# Minibinder design against a bacterial YdhG-like domain-containing protein

The binder covered a surface of the target, a bacterial YdhG-like domain-containing protein, made mostly of strands and loops. Tyrosines and serines lay there among positively charged arginines and lysines, facing a binder of 64 residues in three helices. Every structure here, like every gain, loss or lack of effect, was estimated by computation rather than measured.

Target sequence: MADDSDVTAFLATVPDAQRRADAERLCELAAEVTGAPPALWSGSIIGFGSHHYRYESGREGDTPAIGFSPRKAALVLYYLPDDESLRARLGSHTTGKGCVYVKRLADVDEEVLGELIRAAFQTRNVT

Starting binder: SIDAEFEALELLFEKYRGDPEVLEALSKAMSKIINRAGSKKISPAHMFVYARVRDALDRLREAQ

Folding the sequences together gives this model.
């Protein structure tokens, strides 16, 4: 199990100070609304909670219930629910397959973001 | 099956995760499967494999 020190070390590698600060704040928000500690997945995705899966072959694995990655161009948030009403109120963002791109946390409503994160976690986390 | 396709692509990702040309090909293959299958046929596991491939590729390119 990855611990907080891996996430802290990873965040220290983010060169842009604004991106790093936003990632740190996003970790705080996500931990608060989910009650789950941050963990580093796949070396570069900060995740919260878990969801177990099994392929038809019988091979198994886990995915975080929600997560994000601080990238050069944006924060990439994974698995926010496709809730049209909440997303319309979120603020400035763009979308990709299974993800939402946010350039700066100042551009979004953190209460709305927290609701989206909580909803994703409640649906996807296996407890 | 979609499940078998994603498992095979995930195994290739694990083997070649440092190779941006391979990751680009994997990303395109996964995107085509997602588009073809529609959201009801794509599982959380499939989307996480895609997310990991995209993240790894983007990080490699940003290091250039």
């Amino acid at each position: 199990m990855a611990d907080d020190s891996d996430v802290t070390a990873f965040l220290a590698t983010v060169p842009d100070a604004q991106r790093r600060a936003d990632a740190e704040r996003l970790c705080e928000l996500a931990a608060e609304v989910t009650g789950a500690p941050p963990a580093l997945w796949s070396g570069s995705i900060i995740g919260f909670g878990s969801h177990h899966y099994r392929y038809e072959s019988g091979r198994e694995g886990d995915t975080p219930a929600i997560g994000f990655s601080p990238r050069k161009a944006a924060l990439v948030l994974y698995y926010l629910p496709d809730d049209e009403s909440l997303r319309a109120r979120l603020g400035s963002h763009t979308t990709g397959k299974g993800c939402v791109y946010v350039k700066r946390l100042a551009d979004v409503d953190e209460e709305v973001l927290g609701e989206l994160i909580r909803a994703a976690f409640q649906t996807r986390n296996v407890t | 099956s979609i499940d078998a396709e994603f498992e095979a692509l995930e195994l290739l990702f694990e083997k070649y995760r440092g190779d941006p040309e391979v990751l680009e090909a994997l990303s395109k293959a996964m995107s085509k499967i997602i588009n073809r299958a529609g959201s009801k046929k794509i599982s959380p596991a499939h989307m996480f494999v895609y997310a990991r491939v995209r993240d790894a590729l983007d990080r490699l390119r940003e290091a250039q």

1. E62K reversed a charge near the end of helix 3, where Glu62 formed a salt bridge with target Arg71, lay against target Lys72 and hydrogen-bonded to its backbone. The change was expected to hurt and was dropped. Lys62 made no lasting contact, probably because a positive side chain was unwelcome beside two basic residues.

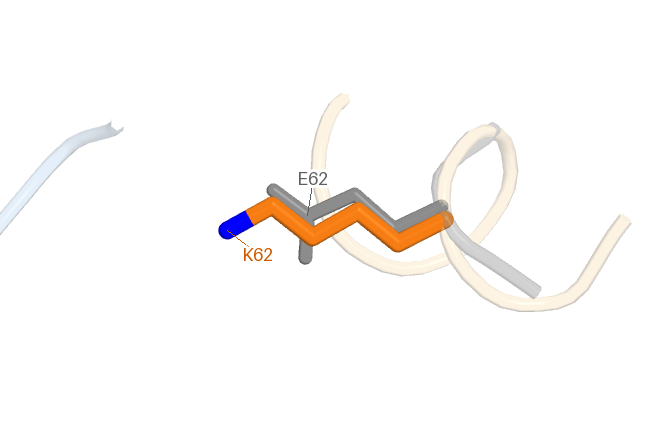
E62K, with the old binder laid onto the new pose, shows the old side chain in gray and the new in orange, with no target residue (blue in close-ups) near enough to draw. Only one of the repeated predictions is pictured each time, with dashes for its possible hydrogen bonds; a bond that most other predictions lack is treated as absent in the text.

2. R17S shortened a binder loop residue that hydrogen-bonded to target Ser42. It was expected to make little difference, and Arg17 stayed. Ser17 had no steady partner on the target, which suggested that the lost bond contributed little.

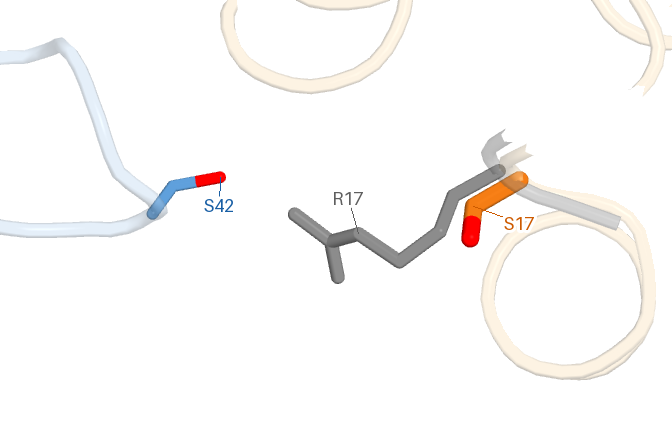
R17S is shown with target Ser42.

3. F6L/R17K changed Phe6 in helix 1, which only grazed target Tyr55, and Arg17, the partner of target Ser42. Relative to the starting design, the pair was expected to hurt. Leu6 still grazed the tyrosine, while Lys17 lost the hydrogen bond. Since serine had been tolerated at position 17, F6L was the likelier cause, though its contacts offered no explanation.

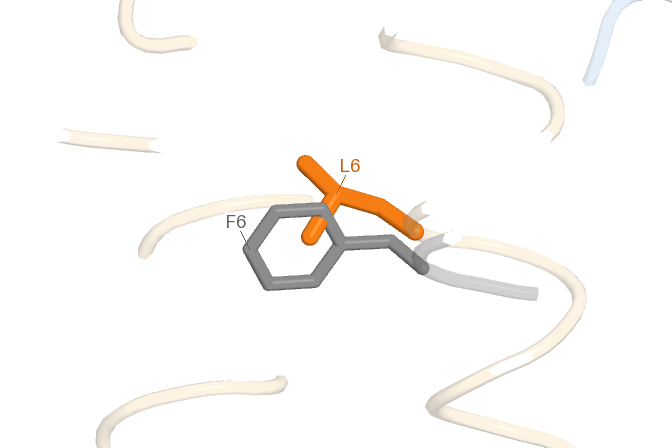
F6L is shown with no target residue close enough to draw.

4. E10L/E62Q removed two acids. Glu10 in helix 1 had hydrogen-bonded to target Tyr53 and Tyr55 and paired with target Arg59, while Glu62 had held target Arg71 and Lys72. These changes were expected to hurt badly. The mutant could not be placed reliably on the target, perhaps because it had given up salt bridges on two helices at once.

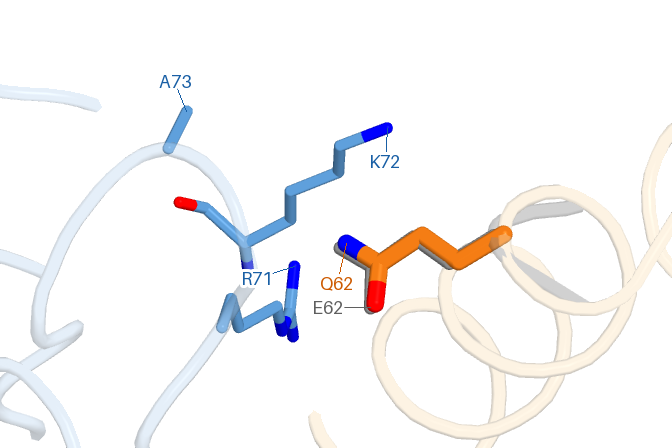
E62Q is shown with target Arg71, Lys72 and Ala73.

5. F48Q replaced a ring in helix 3 that rested against target Trp41, Thr63 and Pro64. It was expected to hurt, so Phe48 remained. Gln48 hydrogen-bonded to target Thr63 and Arg124 and touched target Tyr79, but left the tryptophan and proline. The polar bonds apparently could not repay the loss of aromatic packing.

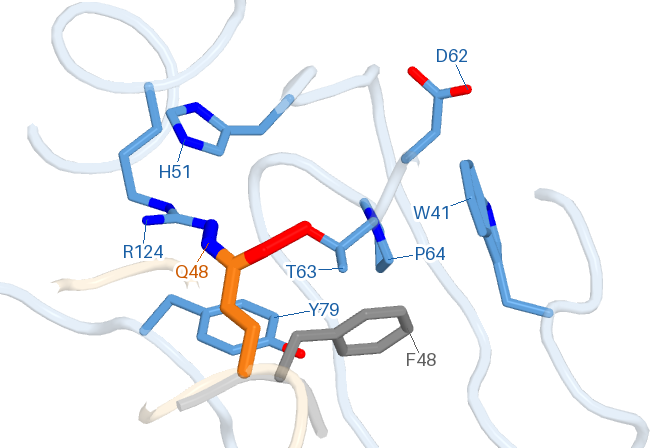
F48Q is shown among target Trp41, His51, Asp62, Thr63, Pro64, Tyr79 and Arg124.

6. L11I/F13R/M47L altered three marginal positions. In helix 1, Leu11 brushed target Arg59 and Phe13 had no steady contact; in helix 3, Met47 skimmed target Tyr79, Lys97 and Gly98. Together the changes were expected to hurt. Ile11 and Arg13 engaged the target no more than their predecessors, and Leu47 settled against target Gly98, so the contacts left the loss unexplained.

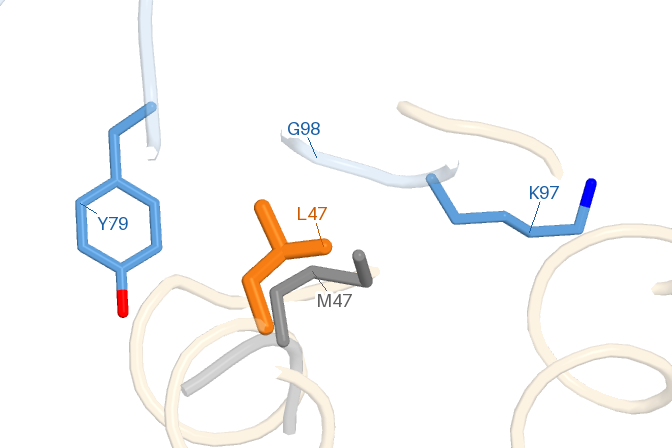
M47L is shown with target Tyr79, Lys97 and Gly98.

7. L11F/A45V/D58E enlarged Leu11, which lightly touched target Arg59, and two helix 3 residues: Ala45, against target Tyr53, and Asp58, paired with target Arg71. The combination was expected to hurt. Phe11 made no stable contact, Val45 reached target Tyr55 as well as Tyr53, and Glu58 kept the salt bridge. The added bulk may have fitted poorly, but no single change could be blamed.

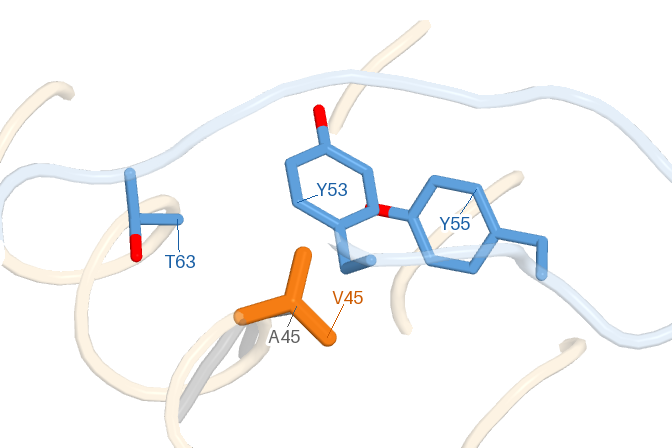
A45V is shown with target Tyr53, Tyr55 and Thr63.

8. E10L/E62D changed Glu10, the partner of target Tyr53, Tyr55 and Arg59, and shortened Glu62, the partner of target Arg71 and Lys72. This was expected to hurt, though less than E10L/E62Q. Leu10 kept only its packing against Tyr55, and Asp62 held Lys72 without bridging to Arg71. The two mutants differed only at position 62, so a negative charge there seemed useful even without the bridge.

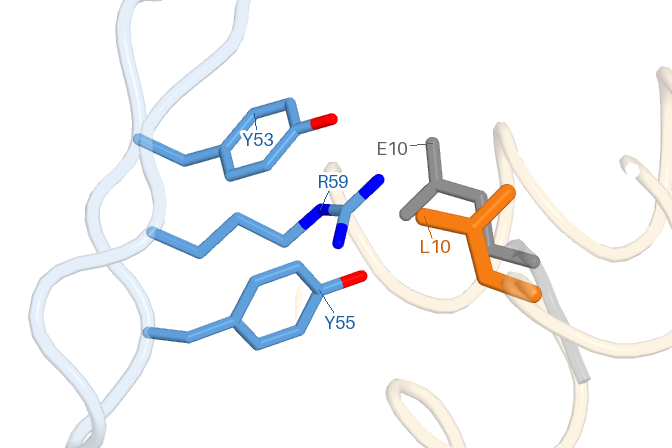
E10L is shown with target Tyr53, Tyr55 and Arg59.

9. D3Y/E7W/F13S fell within helix 1. Asp3 had lain against target Tyr55 and Glu56, bonding to the latter's backbone. Glu7 had touched target Tyr55, hydrogen-bonded to Ser57 and paired with Arg59, whereas binder Phe13 had no regular partner. The set was expected to hurt severely, and no dependable pose emerged. Large rings may have been poor substitutes for the polar contacts, although Ser13 could also have weakened the helix.

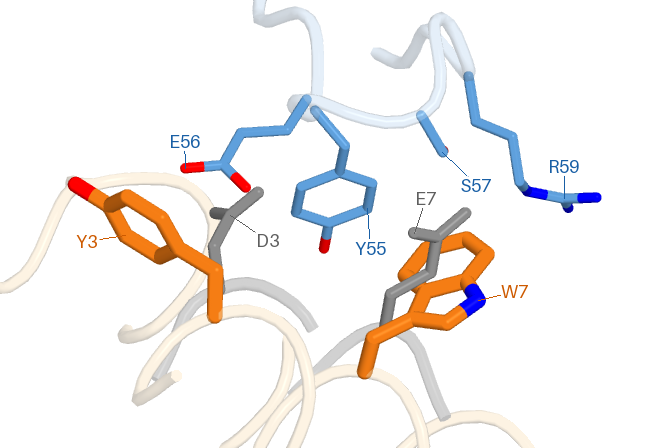
E7W and D3Y are shown with target Tyr55, Glu56, Ser57 and Arg59.

10. D3G/Y50K/D55N changed Asp3, beside target Tyr55 and Glu56, and two residues of helix 3. Tyr50 had leaned on target Lys97, and Asp55 had hydrogen-bonded to target Ser44 and Ser69, touched Ile45 and paired with Arg71. The changes were expected to hurt greatly. Gly3 and Lys50 scarcely reached the target; Asn55 kept both serine bonds and added one to target Tyr78, but lost the salt bridge. Shifting the binder's charge toward positive plausibly suited this basic surface poorly.

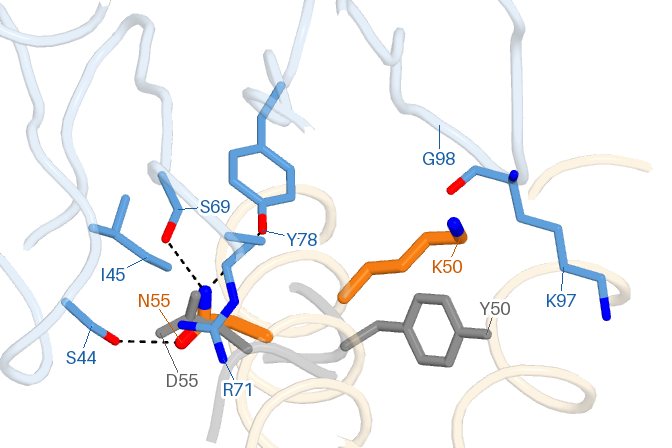
D55N and Y50K are shown with target Ser44, Ile45, Ser69, Arg71, Tyr78, Lys97 and Gly98.

11. F6M/E62L replaced Phe6, at the edge of target Tyr55, and Glu62, which engaged target Arg71 and Lys72. Because the pair was expected to hurt, the starting sequence remained the best design so far. Met6 stayed marginal, while Leu62 lost both partners. This fitted a preference for an acid at position 62, without clearing F6M.

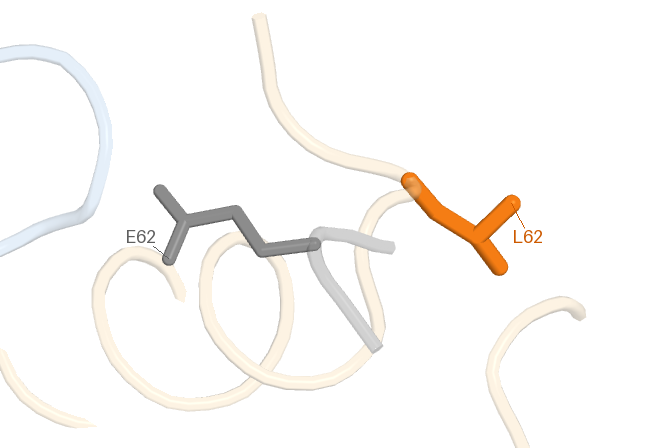
E62L is shown with the old binder laid onto the new pose and no target residue near enough to draw.

12. A45G/A51L changed two alanines in helix 3, Ala45 against target Tyr53 and Ala51 against target Tyr78. The pair was expected to help, and this mutant became the best design so far. Gly45 only skimmed target Tyr53 and Thr63, while Leu51 contacted both Tyr78 and Tyr79 of the target. Binder Met47 also settled onto target Gly98. Leucine probably filled spare room beside the rings, although its effect was not separated from glycine's.

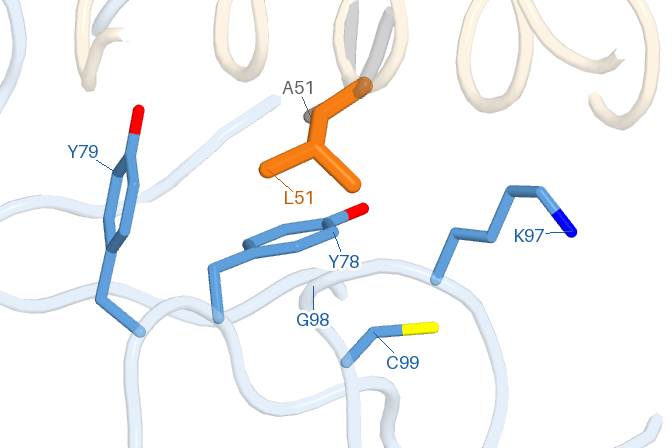
A51L is shown with target Tyr78, Tyr79, Lys97, Gly98 and Cys99.

13. E7R/S31P/L51G was made on that new design. Glu7 had contacted target Tyr55, Ser57 and Arg59, Ser31 in helix 2 had touched target Lys97, and Leu51 had covered target Tyr78 and Tyr79. These changes were expected to hurt a great deal and were discarded. The mutant's placement was uncertain. Repulsion from target Arg59, a proline within a helix and lost hydrophobic packing were all plausible causes.

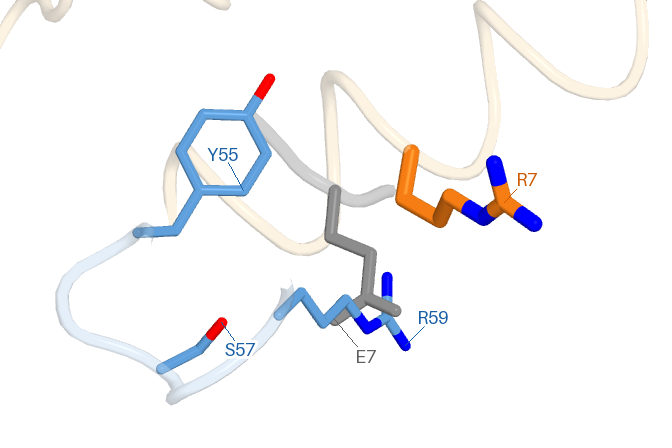
E7R is shown with target Tyr55, Ser57 and Arg59.

14. M47Q put an amide where Met47 rested on target Tyr79 and Gly98. Methionine was retained, as the change was expected to hurt. Gln47 kept the tyrosine contact and hydrogen-bonded to the backbone of target Lys97, but no longer lay against Gly98. As at binder position 48, a new hydrogen bond seemed a poor exchange for nonpolar packing.

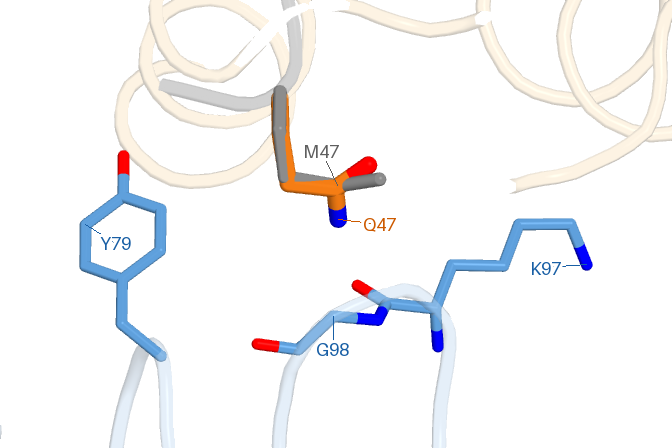
M47Q is shown with target Tyr79, Lys97 and Gly98.

15. N35D/R52K/R59A changed Asn35 in helix 2, which hydrogen-bonded to target Lys97, and two arginines in helix 3. Binder Arg52 had touched target Ser42, and binder Arg59 had lain against target Ser44 and the like-charged Arg71. The combination was expected to help, and all three changes were carried forward. Asp35 formed a salt bridge with Lys97, Lys52 stayed on Ser42, and Ala59 hardly reached Arg71. Added attraction and relieved repulsion could each have contributed.

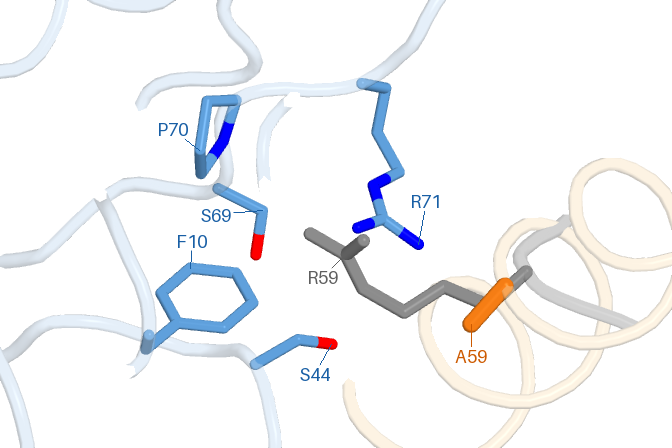
R59A is shown with target Phe10, Ser44, Ser69, Pro70 and Arg71.

16. E10D shortened Glu10, which in the best design so far formed a salt bridge with target Arg59. The change was expected to help and was kept. Asp10 preserved the bridge and hydrogen-bonded to target Tyr55, while binder Arg17 gained a bond to the backbone of target Ser42. The shorter acid probably sat better between the tyrosine and the target's arginine.

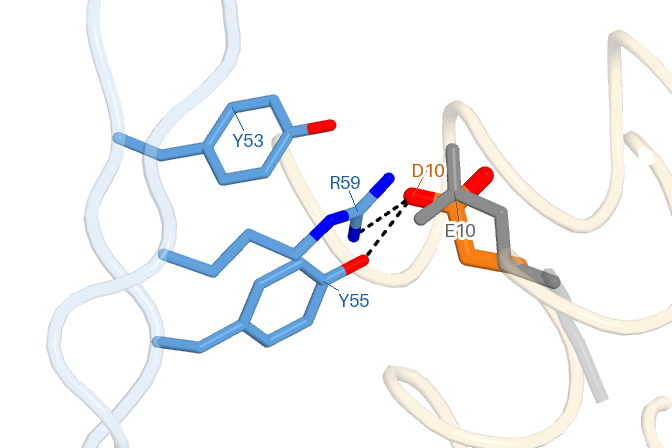
E10D is shown with target Tyr53, Tyr55 and Arg59.

The best design overall carried E10D/N35D/A45G/A51L/R52K/R59A. Together these changes were expected to help greatly relative to the start, and the interface was predicted with confidence.

Final binder: SIDAEFEALDLLFEKYRGDPEVLEALSKAMSKIIDRAGSKKISPGHMFVYLKVRDALDALREAQ

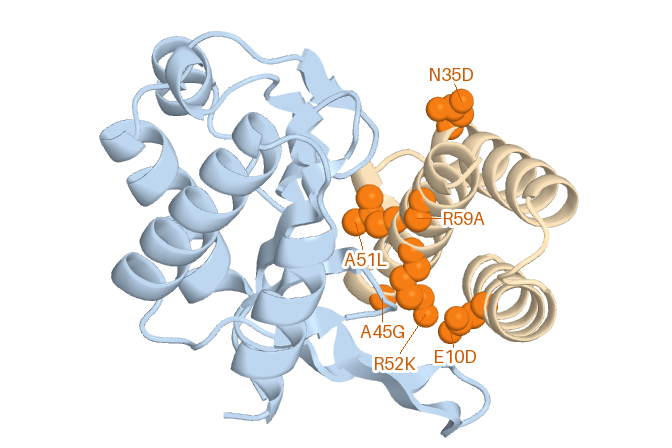
The whole final complex is shown with the target in pale blue, the binder in pale orange and the side chains that differ from the start as orange spheres.

The predictions favored a binder that laid nonpolar side chains along helix 3: Phe48 on target Trp41, Ile45, Thr63 and Pro64, Met47 on target Tyr79 and Gly98, and Leu51, introduced together with Gly45, on target Tyr78 and Tyr79. Around these they favored acids facing the target's basic residues: Asp10 at target Arg59, Asp35 at target Lys97, and Asp55 and Glu62 at target Arg71. Single changes supported the choices at binder positions 10, 47, 48 and 62. The others, like keeping Asp3 and Glu7 beside target Tyr55, rested on combined changes. The predictions argued against placing positive charges near target Arg71, stripping the acids that formed salt bridges, and trading the nonpolar packing of helix 3 for extra hydrogen bonds.